# Antibody Fv variants against a Saprospira DUF7793 protein

The target was a DUF7793 domain-containing protein from Saprospira.

Target sequence: MIQILVRTMAKKIDSFGQLEYWLLDNGILKVQSTQNLAKTQELSLEEIKHSLAVQQKVYEMTSKKVRMLADLASMSKLSTEARQYGKTAESQKATECVLGYALLASSLFSRMTGNILLGLYQQKYPVKLFKTEEQAIAWLLSLED

Starting Fv, with its heavy chain (HC) and light chain (LC) each numbered sequentially: VH: QVQLQESGPGLVKPSETLSLTCTVSGFSVSNHAWHWVRQAPGKGLEWLGVIHWNGKAYYNTPFTSRLTISVDTSKNQFSLKLSSVTAADTAVYYCARGYNSLIGHWGQGTLVTVSS VL: EIVLTQSPDFQSVTPKEKVTITCRASQSVYLLLHWYQQKPDQSPKLLIKHASTLLSGIPSRFSGSGSGTDFTLTINSLEAEDAATYYCQQNLLSPWTFGQGTKLEIK

Structure prediction before any mutation:
């Protein structure tokens, strides 16, 4: 059988700051950078809070836990305020709608940066780094709820 | 093997509350998503709602004011309460376990008749 | 809410023949369309998820295709045990909805 790259049909459902939010044809919520070359590699508190609100809205609209895919390889750090917020019970409760979170880290440095960012937050759901979108999608779709 | 069994009264009077319990064996009710679906005699399937392991529940629009889905972890059960029933609520009621965010394993179903 | 319309409502079929059932959604559900089988006096059983992925243990004579608004369930060589009602179901948007069903009988 010939393996054909599956074109994922997607709809952009929101944008905020440096981020775009896409609903993929398999129900995955993808967040990605809006900029070709990052003017900044820092995620703000408002960008984090907005991302959590989009996740919650998709959960409410679909009545199923959200599979997250992030392509933030150009993003390497959080603002001071965002880091502090990530330690709060409020932020951790806001992620209860998430079934799992895949991060695209296509280079060794991107993977090291992703691991550092992941280490700042204890998560109630599995979080995993991937080199390719295809691998990330396969893993997300394997998750049981 | 996961098994689900619906139980409760087969006959309910109009205006009263229909109450059903789904007993889960082989798996913890504290995990997964849990669904209720019904089927009126001779009709199709109608999704009623879901409760997730974090306690959050979502209901089909016409039922939001009179349907409650809840979990009892001590008995490994989840339940349905539907208030103010009418003859239109006569149906076979199924409980089911979520599977890959789908409705996967179904109970046998129990007929509930709403009649004076 | 997303309405799913199946065709036909009813079909009488001969064993070994190919059977095709369609499901049309009132708006795109992408690949979030699933197929269930309900044999007489039994609970529904999930056959196909995400339009075309066969669940483990389902005979290979069953297949699904489509995306967006138009979907098809195919039984390539009908067996007597396939006499049942078939439902499509979407879970893109709450409320989750089912098609009205397609009943298959054996001639």
């Amino acid at each position: 059988m010939i393996q054909i790259l599956v074109r994922t049909m997607a709809k952009k459902i929101d944008s905020f700051g440096q981020l775009e939010y896409w609903l993929l044809d398999n129900g995955i919520l993808k967040v990605q950078s809006t900029q070709n070359l990052a003017k900044t590699q820092e995620l703000s508190l408002e960008e984090i809070k907005h991302s959590l609100a989009v996740q919650q809205k998709v959960y409410e609209m679909t009545s199923k836990k959200v599979r997250m895919l992030a392509d933030l390889a150009s993003m390497s750090k959080l603002s001071t305020e965002a880091r502090q917020y990530g330690k709060t019970a409020e932020s951790q409760k806001a992620t209860e709608c998430v079934l799992g979170y895949a991060l695209l880290a296509s280079s060794l440095f991107s993977r090291m940066t992703g691991n550092i960012l992941l280490g700042l937050y204890q998560q109630k759901y599995p979080v995993k780094l991937f080199k390719t979108e295809e691998q990330a999608i396969a893993w997300l779709l394997s998750l049981e709820d | 093997q996961v098994q689900l069994q619906e139980s409760g009264p087969g006959l309910v009077k109009p205006s009263e509350t229909l109450s059903l319990t789904c007993t889960v064996s082989g798996f913890s009710v504290s995990n997964h998503a849990w669904h209720w679906v019904r089927q009126a005699p001779g009709k199709g399937l109608e999704w009623l709602g879901v409760i997730h392991w974090n306690g959050k529940a979502y209901y089909n629009t016409p039922f939001t004011s009179r349907l409650t889905i809840s979990v009892d972890t001590s008995k490994n059960q989840f339940s349905l309460k539907l208030s103010s029933v009418t003859a239109a609520d006569t149906a076979v009621y199924y409980c089911a376990r979520g599977y890959n965010s789908l409705i996967g394993h179904w109970g046998q179903g129990t007929l509930v008749t709403v009649s004076s | 809410e997303i309405v799913l319309t199946q065709s036909p409502d009813f079909q009488s079929v001969t064993p070994k023949e190919k059977v095709t059932i369609t499901c049309r959604a009132s708006q795109s559900v992408y690949l979030l369309l699933h197929w269930y089988q309900q044999k007489p006096d039994q609970s529904p059983k999930l056959l196909i998820k995400h339009a075309s992925t066969l669940l483990s243990g389902i005979p290979s004579r069953f297949s699904g295709s489509g995306s967006g608004t138009d979907f098809t369930l195919t039984i390539n060589s009908l067996e007597a045990e396939d006499a049942a009602t078939y439902y499509c179901q979407q879970n893109l948007l709450s409320p989750w909805t089912f098609g009205q069903g397609t009943k298959l009988e054996i001639k």

All structures and binding outcomes here were computed, and none was measured.

## CDR-H2 and CDR-L1

Trial 1 combined HC W53->E and HC Y58->I. The tryptophan had rested against target K65, and the tyrosine against target Y59, E60 and S63, at the end of a helix. Relative to the starting design, the pair was predicted to bind far worse. No reliable pose emerged, so the loss could not be traced to either missing ring.

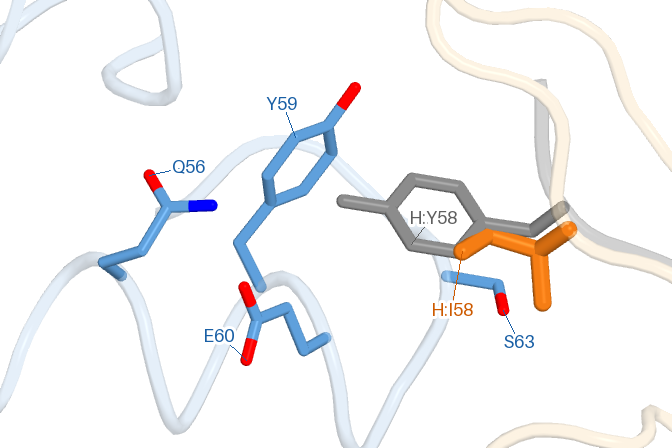
HC Y58->I laid onto the earlier pose, with the old side chain gray, the new one orange, and target Q56, Y59, E60 and S63 blue. Only one of the repeated predictions is pictured each time, with dashes for its possible hydrogen bonds; only those that persist from model to model count as bonds in the text.

Trial 2 paired HC W53->T, next to target K65, with LC Y30->M, where the tyrosine had touched target D25. Carrying both, the binder was greatly improved in predicted binding and became the running best. HC T53 hydrogen-bonded to target K65, and LC M30 lay along target L23, L24 and D25, although HC H32 no longer packed against target D145. A small hydroxyl plausibly suited the lysine, and flexible methionine the leucines, but neither mutation was tested alone.

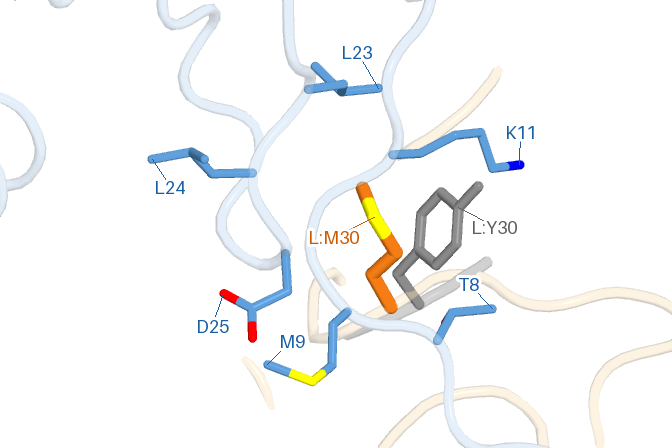
LC Y30->M beside target L23, L24 and D25.

## HC loops at the target's C-terminal tail

Trial 3 made HC N100->D. The asparagine had hydrogen-bonded to the backbone of target S142 and L143 and, through its own main chain, to target E144. In the model, the mutation appeared strongly detrimental to binding, and the complex could not be placed with confidence. Aspartate has nearly the same shape but cannot donate hydrogen bonds as an amide does, and its charge was probably unwelcome near target E144 and D145.

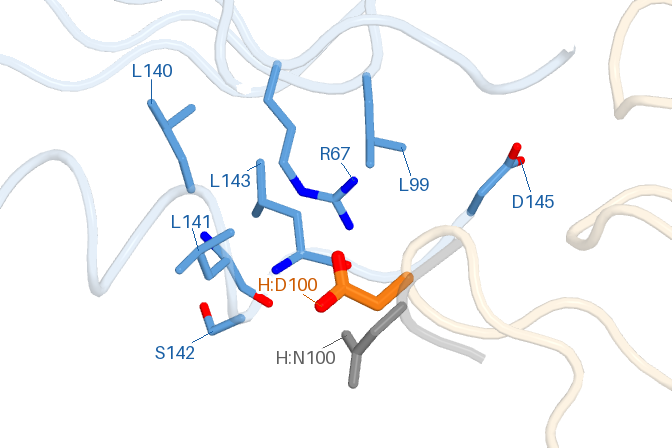
HC N100->D laid onto the earlier pose, near target R67, S142, L143 and D145.

Trial 4 introduced HC A33->T and HC Y99->H. The alanine had shared a main-chain hydrogen bond with target D145, while the tyrosine had leaned on target E144. Computationally, this binder bound very unfavorably compared with the running best. There was no trustworthy pose to inspect. A branched threonine may have crowded the tail, or histidine may have covered it less well.

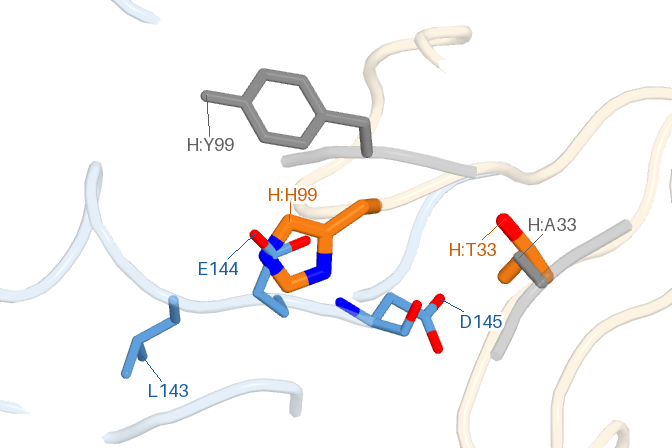
HC Y99->H and HC A33->T superposed on the earlier pose, with target L143, E144 and D145.

## Across the site: helix end, D25 loop and tail

Trial 5 combined HC Y58->R with LC L32->K. The tyrosine had covered target Y59, E60 and S63, and the leucine had sat against target N26 and G27. Relative to the running best, the variant was expected to bind far worse. Its pose was uncertain. Both mutations put a flexible, charged side chain at a packing position, and either could have been costly to strip of water.

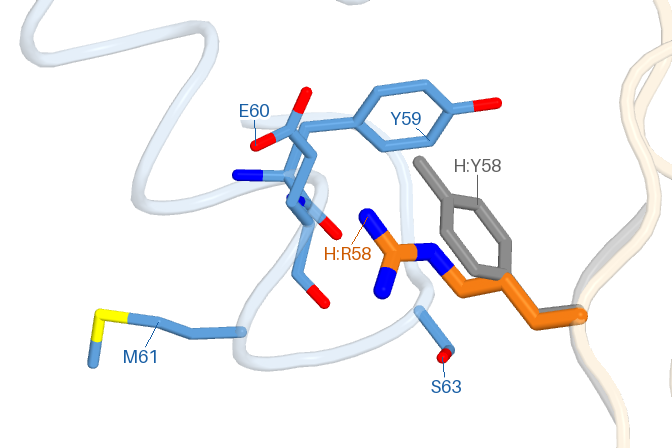
HC Y58->R laid onto the earlier pose, beside target Y59, E60, M61 and S63.

Trial 6 made HC H32->N and HC N100->R. The histidine had only grazed target D145, whereas the asparagine had bonded to target S142, L143 and E144. With these mutations, the binder was severely impaired in modelled binding and had no dependable pose. A positive charge near the acidic tail was thus not sufficient. Arginine may have been too long for the asparagine's place, though the HC H32 mutation could also have contributed.

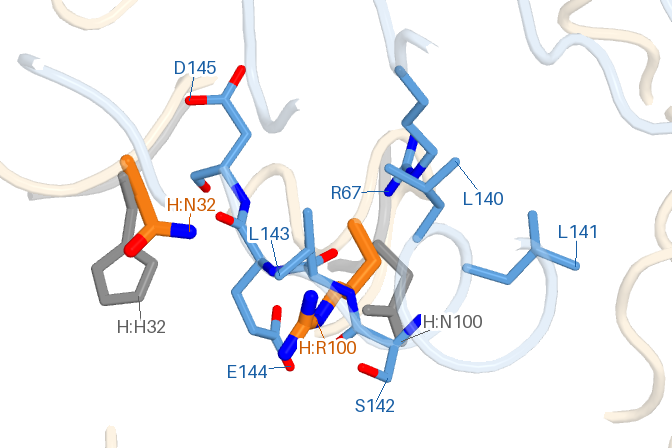
HC N100->R and HC H32->N superposed on the earlier pose, with target R67 and L140 through D145.

Trial 7 tested HC Y58->F, removing the hydroxyl from the ring that lay on target Y59, E60 and S63. The mutation appeared beneficial to predicted binding and joined HC T53 and LC M30 in the running best. Phenylalanine kept the same partners, and elsewhere HC A33 gained packing against target D145. The local contacts did not explain the gain, but the hydroxyl may have been shielded from water without a bond in return. A preference for a plain ring would also fit the isoleucine and arginine variants, though each carried another mutation.

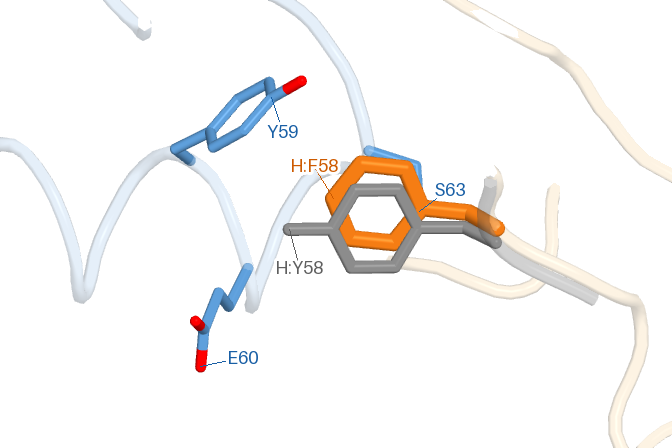
HC Y58->F against target Y59, E60 and S63.

Trial 8 brought together HC H52->Y and LC L92->F. The histidine had nestled among target Y59, K64 and K65, hydrogen-bonding to Y59 and the backbone of target S63. The leucine had merely brushed target L23, M61 and T62. In the calculation, this variant bound much less favorably than the running best, and no convincing pose was found. Tyrosine may not have fitted the histidine's polar niche, but crowding by the new LC ring could not be excluded.

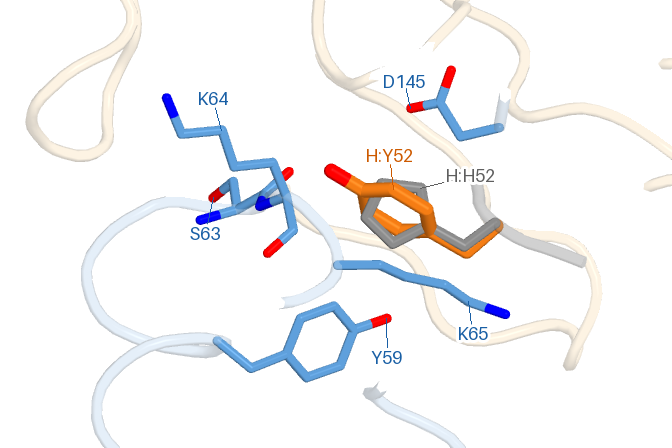
HC H52->Y laid onto the earlier pose, among target Y59, S63, K64, K65 and D145.

Trial 9 made LC M30->F, where methionine had contacted target L23, L24 and D25. The variant was predicted to bind about the same as the running best, so methionine stayed. Phenylalanine reached the same residues, suggesting that this patch accepted nonpolar side chains of quite different shapes.

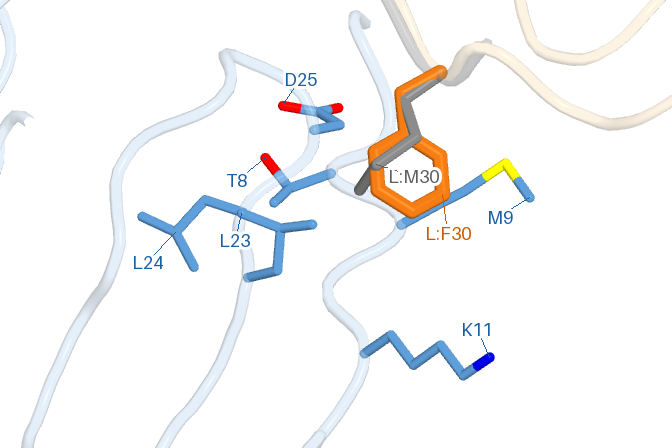
LC M30->F beside target L23, L24 and D25.

## CDR-L3 and target M61 to K64

Trial 10 paired LC S28->T with LC N91->Q. The serine had made no lasting contact with the target, and the asparagine's main chain had hydrogen-bonded to target K64. Carrying both, the binder was impaired in computed binding. LC Q91 kept that bond, LC T28 remained unengaged, and LC W96 picked up packing with target S63. However, HC N100 lost its bonds to the backbone of target S142 and L143, and LC M30 lost touch with target L24. The longer glutamine may have nudged the whole interface, although its effect was not isolated.

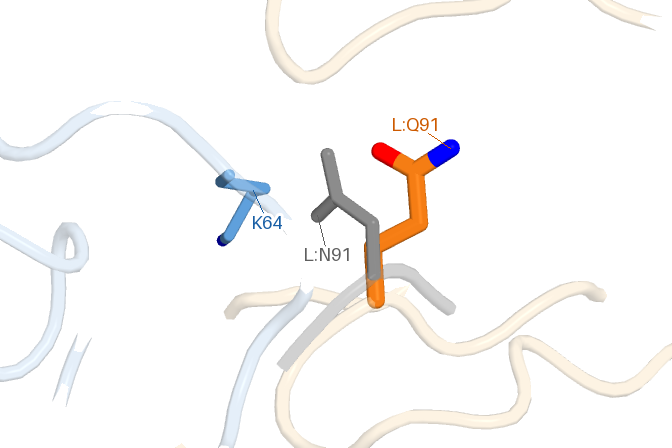
LC N91->Q next to target K64.

Trial 11 made LC W96->G. The tryptophan had hydrogen-bonded to the backbone of target T62 and pressed against target K64. The mutation appeared highly detrimental to modelled binding. Glycine held no stable contact, the pose shifted, and HC N100 again let go of target S142 and L143. The indole had probably acted as a brace that kept distant contacts aligned.

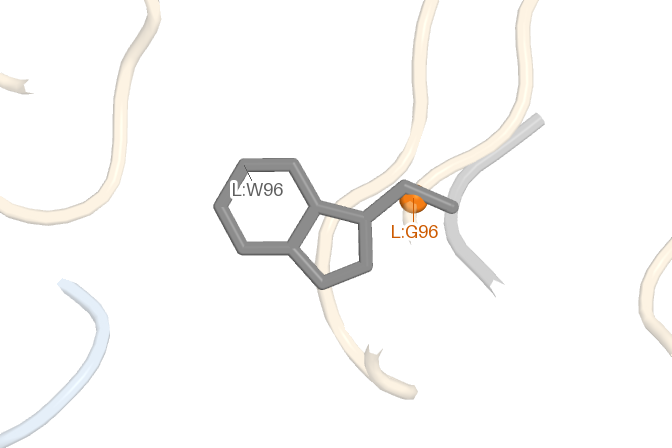
LC W96->G, with the old binder laid onto the new pose and no target residue near enough to draw.

Trial 12 tested LC L93->N, replacing a leucine that had lain against target M61. Computationally, the binder bound far less favorably than the running best. The asparagine instead contacted target D14, bonding to it through its own main chain, and also hydrogen-bonded to the backbone of target S15. These polar contacts presumably had to compete with water and did not repay the lost hydrophobic pairing.

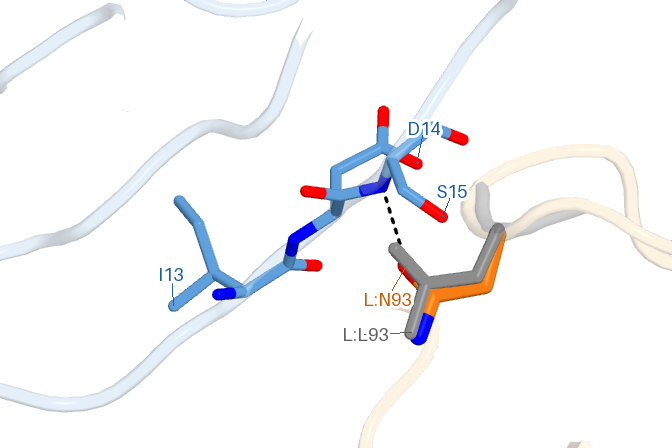
LC L93->N near target I13, D14 and S15, with the old binder laid onto the new pose.

## CDR-H3 and the acidic tail

Trial 13 combined HC Y99->R and HC N100->Q. In the running best, the tyrosine had only skimmed target E144 and D145. The asparagine had bonded to the backbone of target S142 and L143 and, by its main chain, to target R67. The pair was predicted to bind better and was carried forward as the running best.

HC R99 formed a salt bridge with target E144. HC Q100 rested against target S142 and bonded to its backbone, while its own main chain bonded to target R67, E144 and D145. Complementary charge and a longer neutral amide could both have helped, and the trial did not separate them.

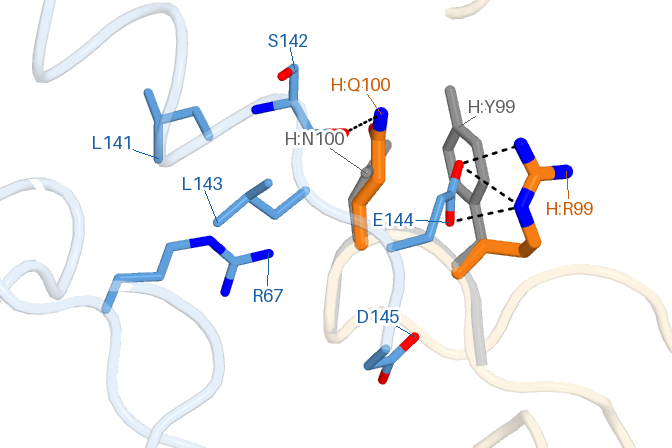
HC N100->Q and HC Y99->R with target R67 and L141 through D145.

Trial 14 made HC Q100->N and HC S101->G. The glutamine had engaged target R67, S142, E144 and D145, while the serine had touched target K64 and hydrogen-bonded to target R67 and, by its main chain, D145. Carrying these mutations, the binder was greatly impaired in predicted binding. HC N100 bonded only to the backbone of target L143, HC G101 scarcely reached the target, and HC A33 lost its main-chain bond to target D145. Since asparagine had served in earlier running bests, the missing hydroxyl and a looser loop were plausible causes, but glycine was never tried alone.

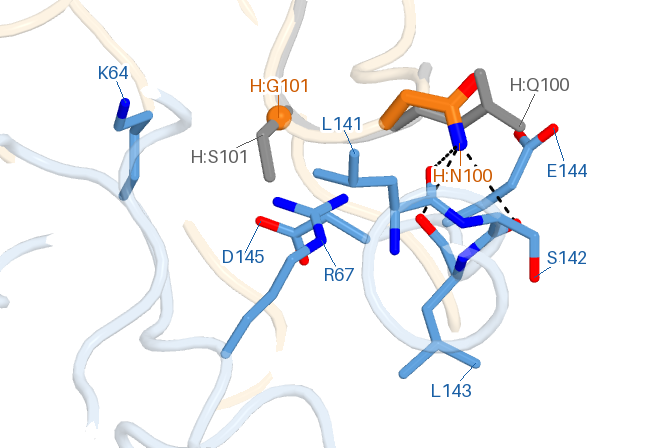
HC Q100->N and HC S101->G with target K64, R67 and L141 through D145.

## The whole interface

The best design overall came from trial 13 and carried HC W53->T, HC Y58->F, HC Y99->R, HC N100->Q and LC Y30->M. It was predicted to bind far better than the start, with a confidently modelled interface.

Its sequence: VH: QVQLQESGPGLVKPSETLSLTCTVSGFSVSNHAWHWVRQAPGKGLEWLGVIHTNGKAFYNTPFTSRLTISVDTSKNQFSLKLSSVTAADTAVYYCARGRQSLIGHWGQGTLVTVSS VL: EIVLTQSPDFQSVTPKEKVTITCRASQSVMLLLHWYQQKPDQSPKLLIKHASTLLSGIPSRFSGSGSGTDFTLTINSLEAEDAATYYCQQNLLSPWTFGQGTKLEIK

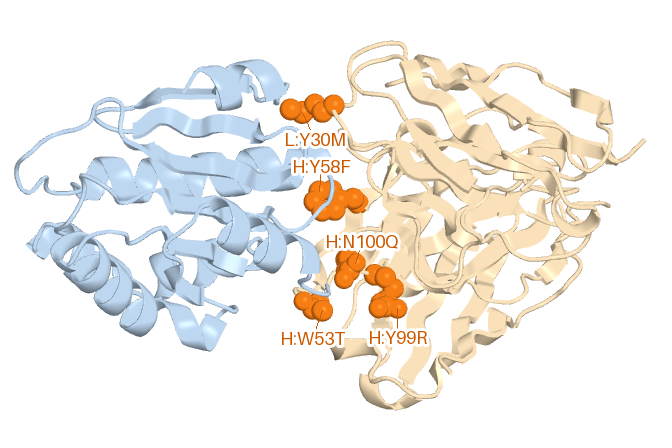
The whole complex, with the target pale blue, the binder pale orange, and side chains that differ from the start as orange spheres.

Around target Y59 to K65, the predictions favored hydrophobic packing mixed with compact polar groups: phenylalanine at HC 58, leucine at LC 93 and tryptophan at LC 96, each supported by a single mutation, and histidine at HC 52, threonine at HC 53 and asparagine at LC 91, supported only by paired ones. At target L23 to D25, methionine and phenylalanine served about equally at LC 30. Main-chain bonds from LC L31 to target D25 and from LC S94 to target M61 were present in both the start and the best design, but went untested.

At the acidic tail, the predictions favored arginine at HC 99 together with a neutral amide, glutamine, at HC 100, while retaining serine at HC 101 and alanine at HC 33. They disfavored aspartate at HC 100, asparagine at LC 93 and glycine at LC 96. Less certainly, they also argued against arginine at HC 100, glycine at HC 101, a larger ring at HC 52, and charged side chains at HC 53, HC 58 or LC 32.